# Side-chain replacements in a minibinder against CHAB381_0200

A glutamate stood out at the edge of a largely hydrophobic site on the target, the nucleoid-associated protein CHAB381_0200 from Campylobacter hominis. A three-helix minibinder of 63 residues met it with both an aromatic ring and a hydrogen bond. All structures and binding outcomes described here came from a predictive model, and none was measured.

Target sequence: MFEGFDLSKMNEMLGDLQKKAQQMENENANREFSVKSGAGMVEIKISGKGEVLDVSIDDSLMSDKDSLQILLISAINDAVKLIDNEKKNLAAKMLGDIGNLGGFGCEK

Starting binder: ILMESLKGLTFAEVFKKLAEAFRRVRKRELKKVEDKLDKKELKREMDGFVGNAEAIAEQAANN

Modelled complex:
């Protein structure tokens, strides 16, 4: 927030932040990540926006329902955590770009 | 400074925090204005601004 109160400049700043965040989210949606459980017997591929793209299950688990369920839960929980962390990394990057050294003068 | 209070947040949470901060600013600034017509005009402008911030936070939460 700059010195003094100016709603017009605050609205402009808010709009610029929204545009930056939207751009970063659009770029992130094309990223892909992989999580594994059970030494790779379960693998889940997930996009940056959190859409599951693929699930790979080792054939040895098809006759062991209890192990399959445990490894799926582990991989899914890891995937959710990974996506949550990536969303926070995006927001941290946006804020760092704005607040970096002297703040707004470095943005050009 | 401000960035420390926003550390570890998603975009949706950042914009939600901004909307909350703007609501607090609205309350504080309206208390400073004594003239009834000036207060009414300021409230109209600030309600619009806070509403924009809330809409952005809602949009970010739906992504």

That glutamate, target E25, lay at one end of a stretch of contacts reaching back to target F5. Each design was made from the running best and compared with it. Target residues are labelled as such, and all others belong to the binder.

## The aromatic contacts of helices 2 and 3

Design 1 made the replacement F11->W in helix 2, where F11 nestled among target A21, M24, E25, L90, A91 and M94. Predicted binding was far weaker, and the model could not place the binder reliably. The larger indole probably fitted this pocket poorly.

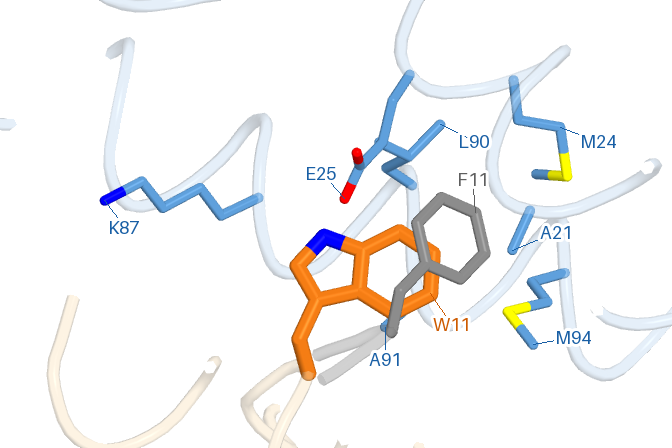
F11->W beside target A21, M24, E25, L90, A91 and M94, with the old side chain gray, the new one orange and target residues blue. In every panel, a dashed line is a polar contact in that particular model; the text goes by what most predictions agree on, which may be fewer bonds.

Design 2 combined F11->Y in the same pocket with F49->M in helix 3, where F49 lay against target L7, M10 and N11. It was much less likely to bind, by the model. No dependable pose emerged, and the added hydroxyl, the lost ring or both could have been responsible.

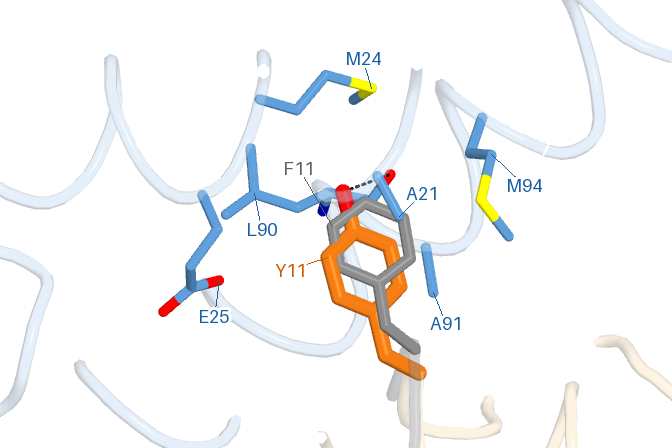
F11->Y with target A21, M24, E25, L90, A91 and M94.

In design 3, F49->T alone changed the contact with target L7, M10 and N11. Predicted affinity was far lower, with no settled binding geometry. Short, polar threonine presumably could not cover the same surface, and its branched side chain is also unfavorable in helices.

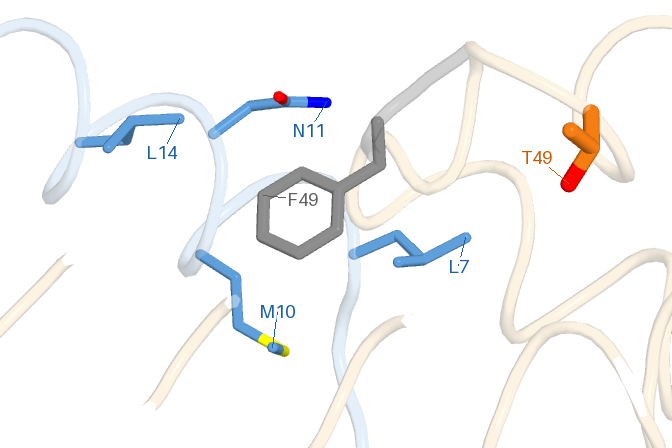
F49->T, laid onto the earlier design's pose, near target L7, M10, N11 and L14.

Design 4 paired F11->M, in the pocket by target M24, with F49->D, beside target M10. It was predicted to bind much more weakly, and its placement was uncertain. Losing both rings and bringing a charge to a nonpolar surface were plausible but inseparable causes.

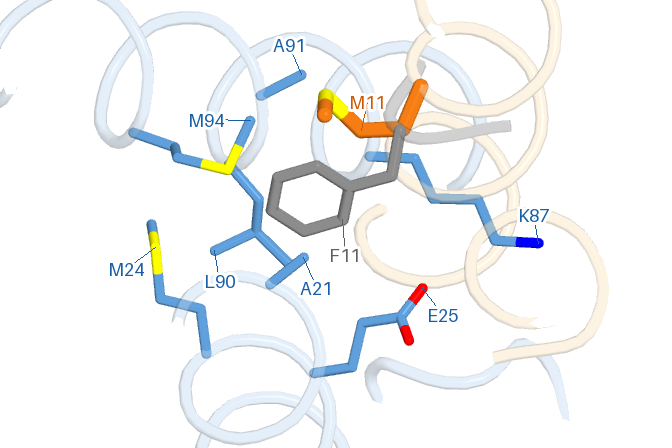
F11->M, laid onto the earlier design's pose, among target A21, M24, L90 and M94.

## Around the rim of the site

Design 5 introduced A60->F near the end of helix 3, where alanine had no consistent target contact. Predicted binding was stronger, and this became the running best. F60 rested against target A21, Q22 and E25, while Q59 gained a hydrogen bond to target Q22. The ring apparently bridged a gap that a methyl group could not.

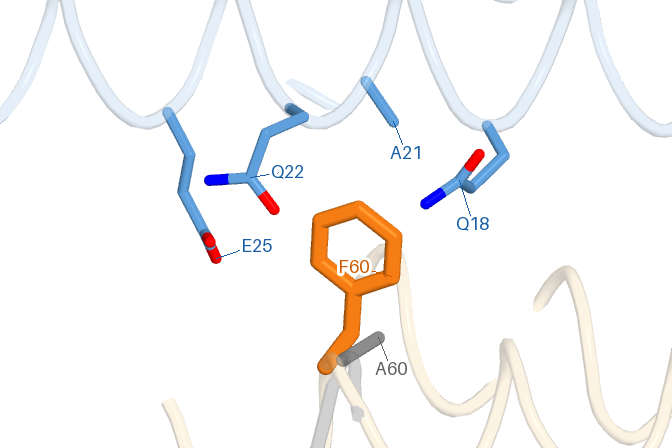
A60->F facing target Q18, A21, Q22 and E25.

Design 6 carried L18->Y at a helix 2 position that grazed target L17. The replacement was predicted to be deleterious. Tyrosine reached target M13, but its bulk or polarity may have cost more than that contact returned.

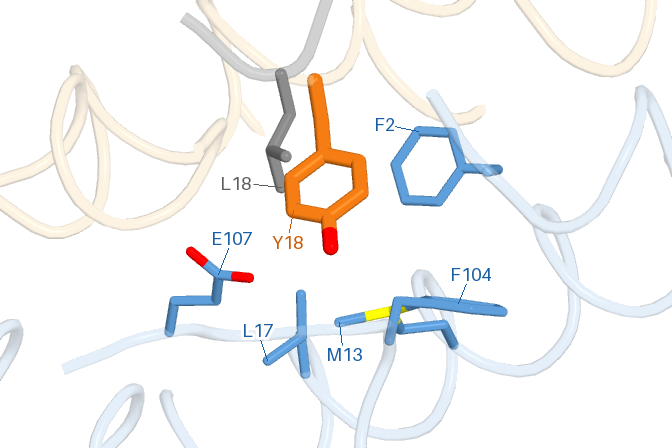
L18->Y with target F2, M13, L17, F104 and E107.

Design 7 made E45->W and M46->L in helix 3, where E45 brushed target L7 and M46 contacted target F5 and L7. Predicted affinity was lower. W45 lay against target L7 and S8, whereas L46 kept only a marginal contact with target L7. Lost packing at position 46 may have outweighed the gain, although neither replacement was tested alone.

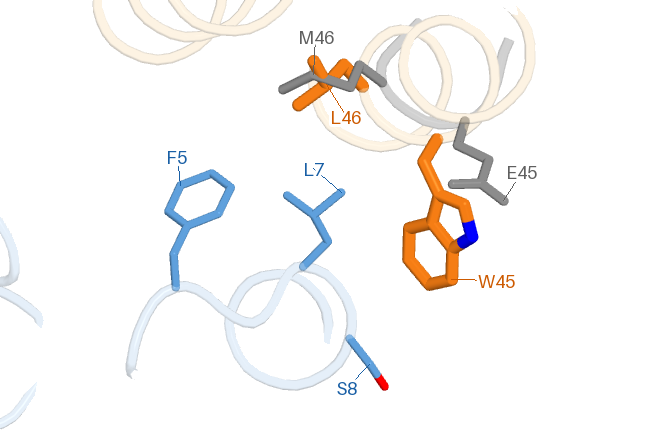
E45->W and M46->L near target F5, L7 and S8.

In design 8, M3->F altered a helix 1 residue resting on target L95. Predicted binding was essentially unchanged. Phenylalanine met the same leucine, suggesting that either nonpolar side chain served, and M3 was retained.

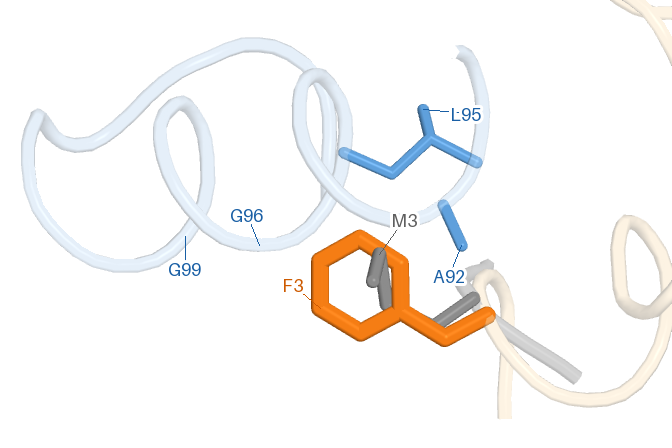
M3->F beside target A92, L95, G96 and G99.

## Along helix 2 and its neighbors

Design 9 applied E29->I to a residue lying against target F5. The replacement was predicted to be neutral and was not kept. Isoleucine preserved the contact, and N52 gained a hydrogen bond to target N11. The aromatic partner probably needed only a hydrocarbon surface, which glutamate's stem also offered.

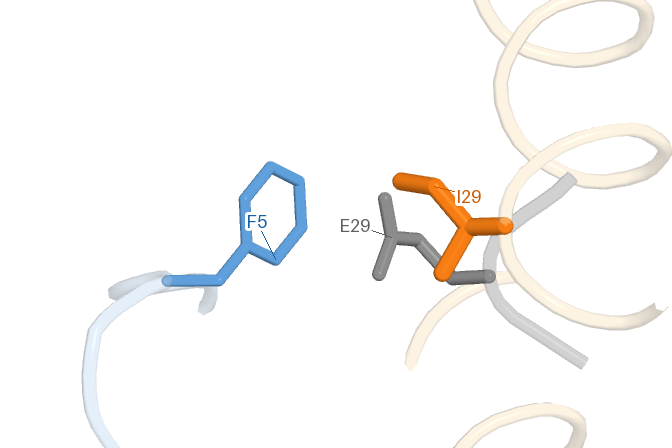
E29->I next to target F5.

Design 10 introduced F15->N where the ring covered target L14, L17 and A21. By the model, this design was far less likely to bind, and no reliable complex formed. A small polar amide was presumably a poor partner for these purely aliphatic side chains.

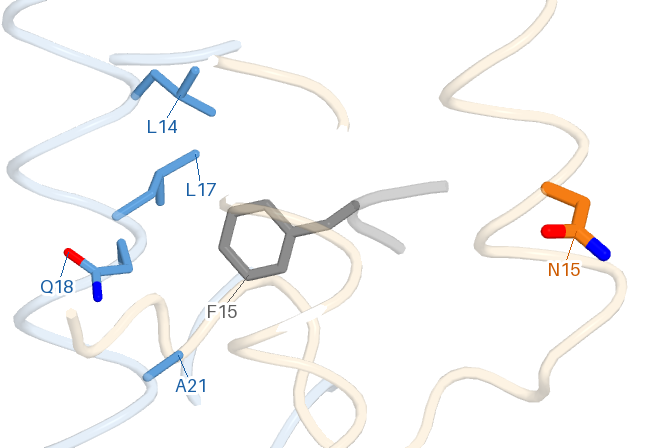
F15->N, laid onto the earlier design's pose, with target L14, L17, Q18 and A21.

Design 11 joined I1->S, at a terminus without lasting target contact, to F22->Y, where F22 touched target M10. Predicted affinity stayed about level, and the running best stood. Y22 contacted target M10 and L14 and hydrogen-bonded to the backbone of that methionine. M3 also reached target L101 and E45 met target L7, but F49 lost target L14, so gains and losses may have cancelled.

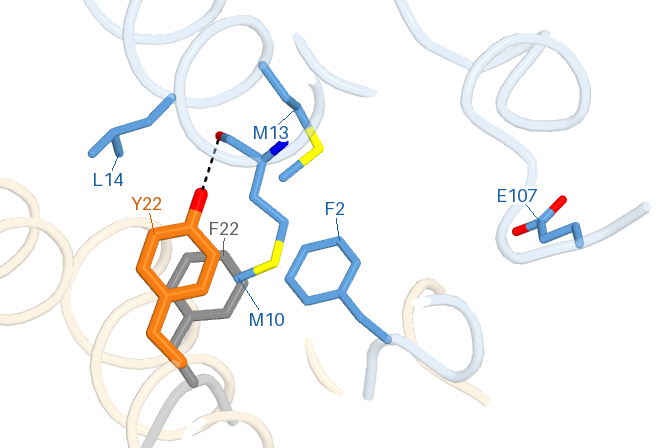
F22->Y among target F2, M10, M13, L14 and E107.

Design 12 combined F49->N with Q59->I. F49 had covered target L7, M10, N11 and L14, and Q59 had hydrogen-bonded to target Q18 and Q22. Predicted binding was much weaker, without a trustworthy pose. The result resembled that of F49->T, although isoleucine's inability to make those hydrogen bonds may have contributed.

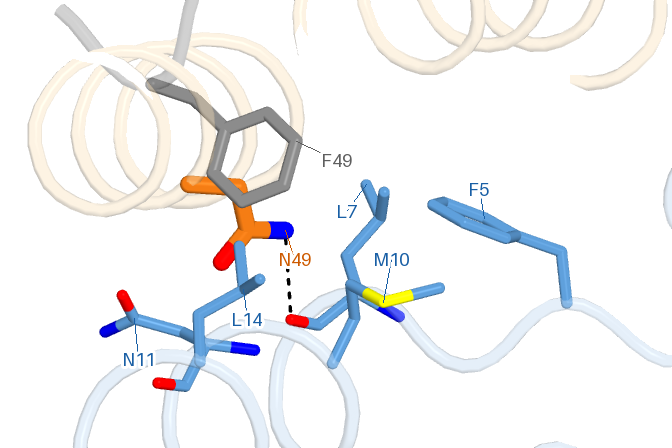
F49->N near target F5, L7, M10, N11 and L14.

Design 13 carried I1->S and, in helix 2, R26->F; neither original residue had a regular target partner. It was predicted to bind more tightly, and both replacements entered the running best. F26 settled against target L7 and M10, and N52 gained a hydrogen bond to target N11. Because S1 remained unengaged, the new hydrophobic contact was the likelier cause, though it was not isolated.

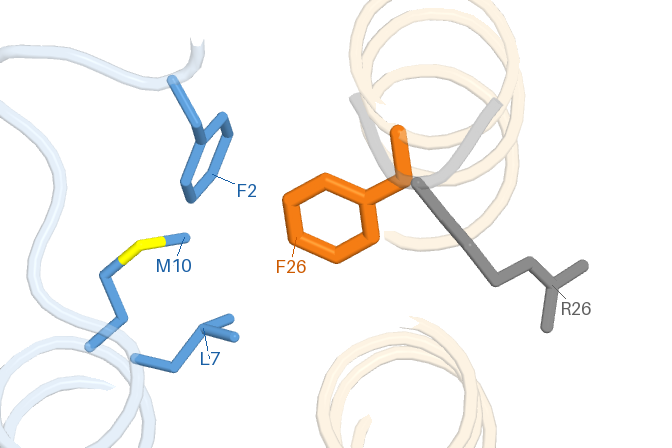
R26->F with target F2, L7 and M10.

## Outside the contact surface

Design 14 made A21->H in helix 2 and L37->K in helix 3, both at binder positions without sustained target contact. Predicted affinity was higher, and the pair was carried forward. Neither new residue engaged the target, but in helix 1, L2 gained target L101 and M3 gained target N100 and L101. Direct contacts did not explain the result, which may have reflected a shift in the binder's helices.

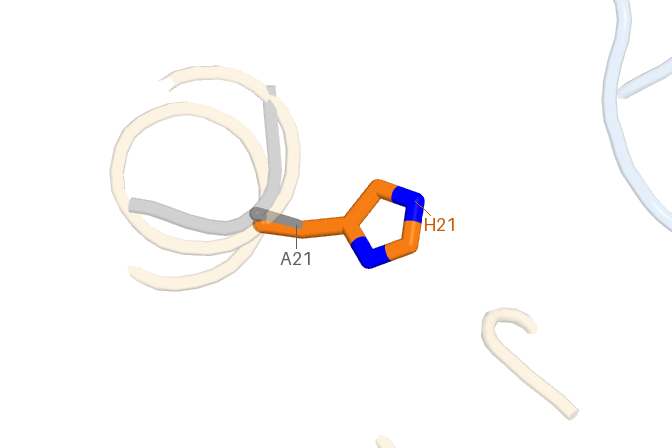
A21->H on the binder, with no target residue close enough to be drawn.

## The central hydrophobic face

Design 15 paired G8->I, in a loop skimming target K88, with F11->W, in the pocket around target M24 and M94. Predicted binding was far weaker. I8 leaned on target K88, W11 kept the pocket contacts and F22 gained target C106, but helix 1 lost target N100 and L101. Design 1 pointed to tryptophan as the probable cause: touching the same residues need not mean fitting them equally well.

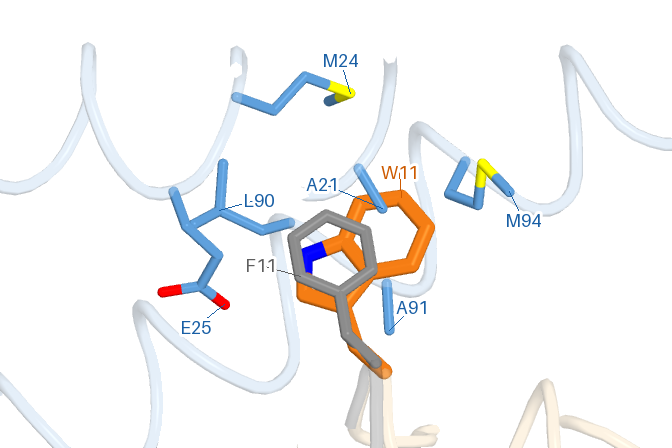
F11->W surrounded by target A21, M24, E25, L90, A91 and M94.

Design 16 placed F11->Y in that pocket and added M46->A at a residue now contacting target F2. The pair was predicted to be deleterious. Y11 lost target M24, while A46 still met target F2. Despite new contacts from V14, L30 and L42, M3 lost target L95, and both F60 and N63 parted from target E25. The hydroxyl may have disturbed that end of the site, but the alanine's share was unresolved.

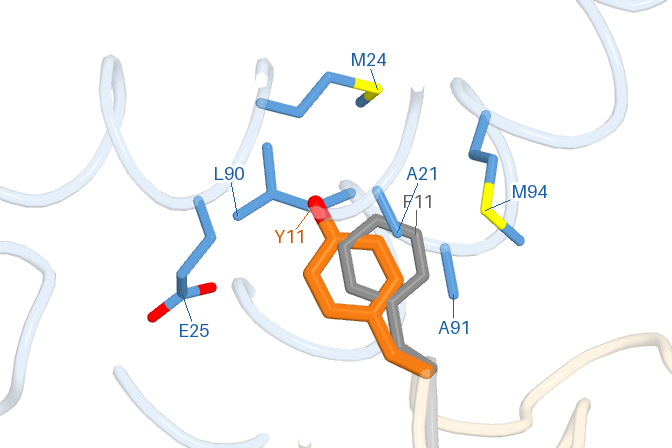
F11->Y amid target A21, M24, E25, L90, A91 and M94.

Design 17 introduced F15->L and Q59->D. F15 had spanned target L14, L17 and A21, and Q59 had hydrogen-bonded to target Q18 and Q22. Predicted affinity was much lower. L15 only grazed the two leucines, D59 had no stable partner, and, among other shifts, F11 lost target M24. Both new side chains were probably too short, though their effects could not be separated.

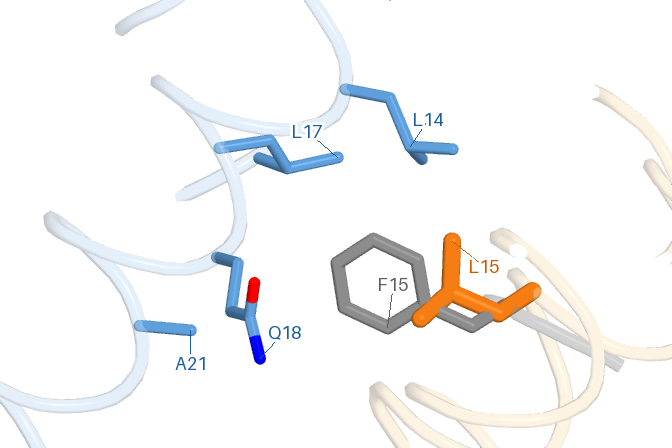
F15->L opposite target L14, L17, Q18 and A21.

In design 18, F49->Y added a hydroxyl to the ring contacting target M10, N11, L14 and F104. The design was predicted to bind more weakly. Y49 met only target L7 and N11, and N52 lost its hydrogen bond to the latter. The hydroxyl seemingly drew the ring out of its nonpolar seat, and new contacts from E45 and M46 did not compensate.

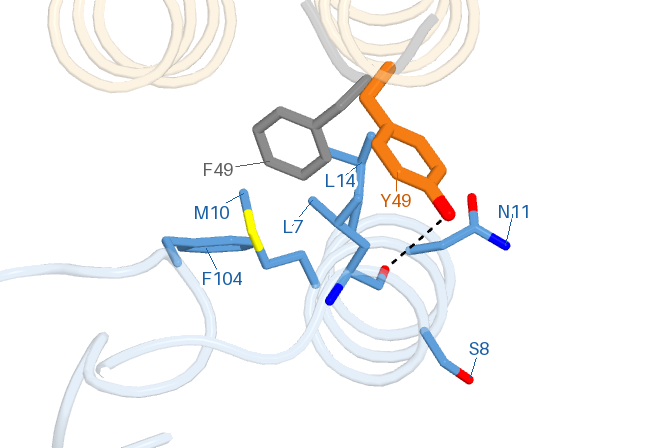
F49->Y with target L7, S8, M10, N11, L14 and F104.

Design 19 combined F49->N, in the same seat by target M10 and L14, with F60->Q, where F60 lay on target A21, Q22 and E25. The model made it far less likely to bind. Both amides touched the target only lightly, and M3, F22 and E29 also lost contacts. Removing two broad nonpolar faces probably loosened the interface as a whole.

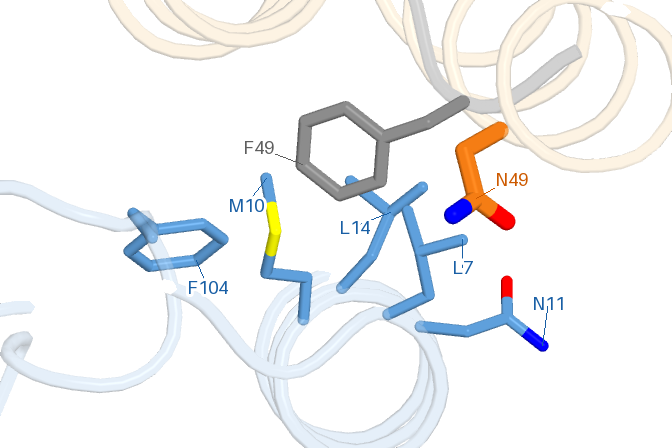
F49->N beside target L7, M10, N11, L14 and F104.

## The interface as a whole

Design 14 was the best overall, with far stronger predicted binding than the start. It carried I1->S, A21->H, R26->F, L37->K and A60->F.

Final binder: SLMESLKGLTFAEVFKKLAEHFRRVFKRELKKVEDKKDKKELKREMDGFVGNAEAIAEQFANN

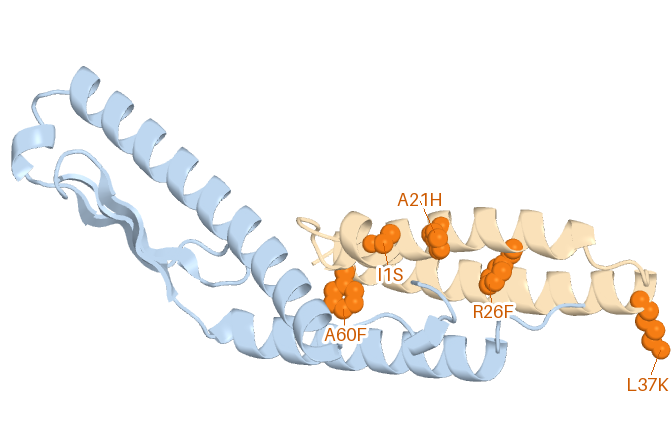
The whole final complex, with the target pale blue, the binder pale orange and side chains that differ from the start as orange spheres.

The predictions favored phenylalanine at three core positions: F11 in the pocket around target M24, L90 and M94; F15 on target L14, L17 and A21; and F49 by target M10, L14 and F104. They also favored extending this surface with F60 and, probably, F26. Around it, the amides of N52, Q59 and N63 supplied hydrogen bonds to target N11, Q18, Q22 and E25, while nonpolar helix 1 residues covered target L95 and L101.

Positions 3, 22 and 29 tolerated the alternatives tried. The predictions argued against small polar residues at 15 or 49, tryptophan at 11, and tyrosine at 18 or 49, and every pairing that altered F11, M46 or Q59 also fared worse. Overall, they favored well-fitted nonpolar rings at the center of the site, with hydrogen bonds along its edge.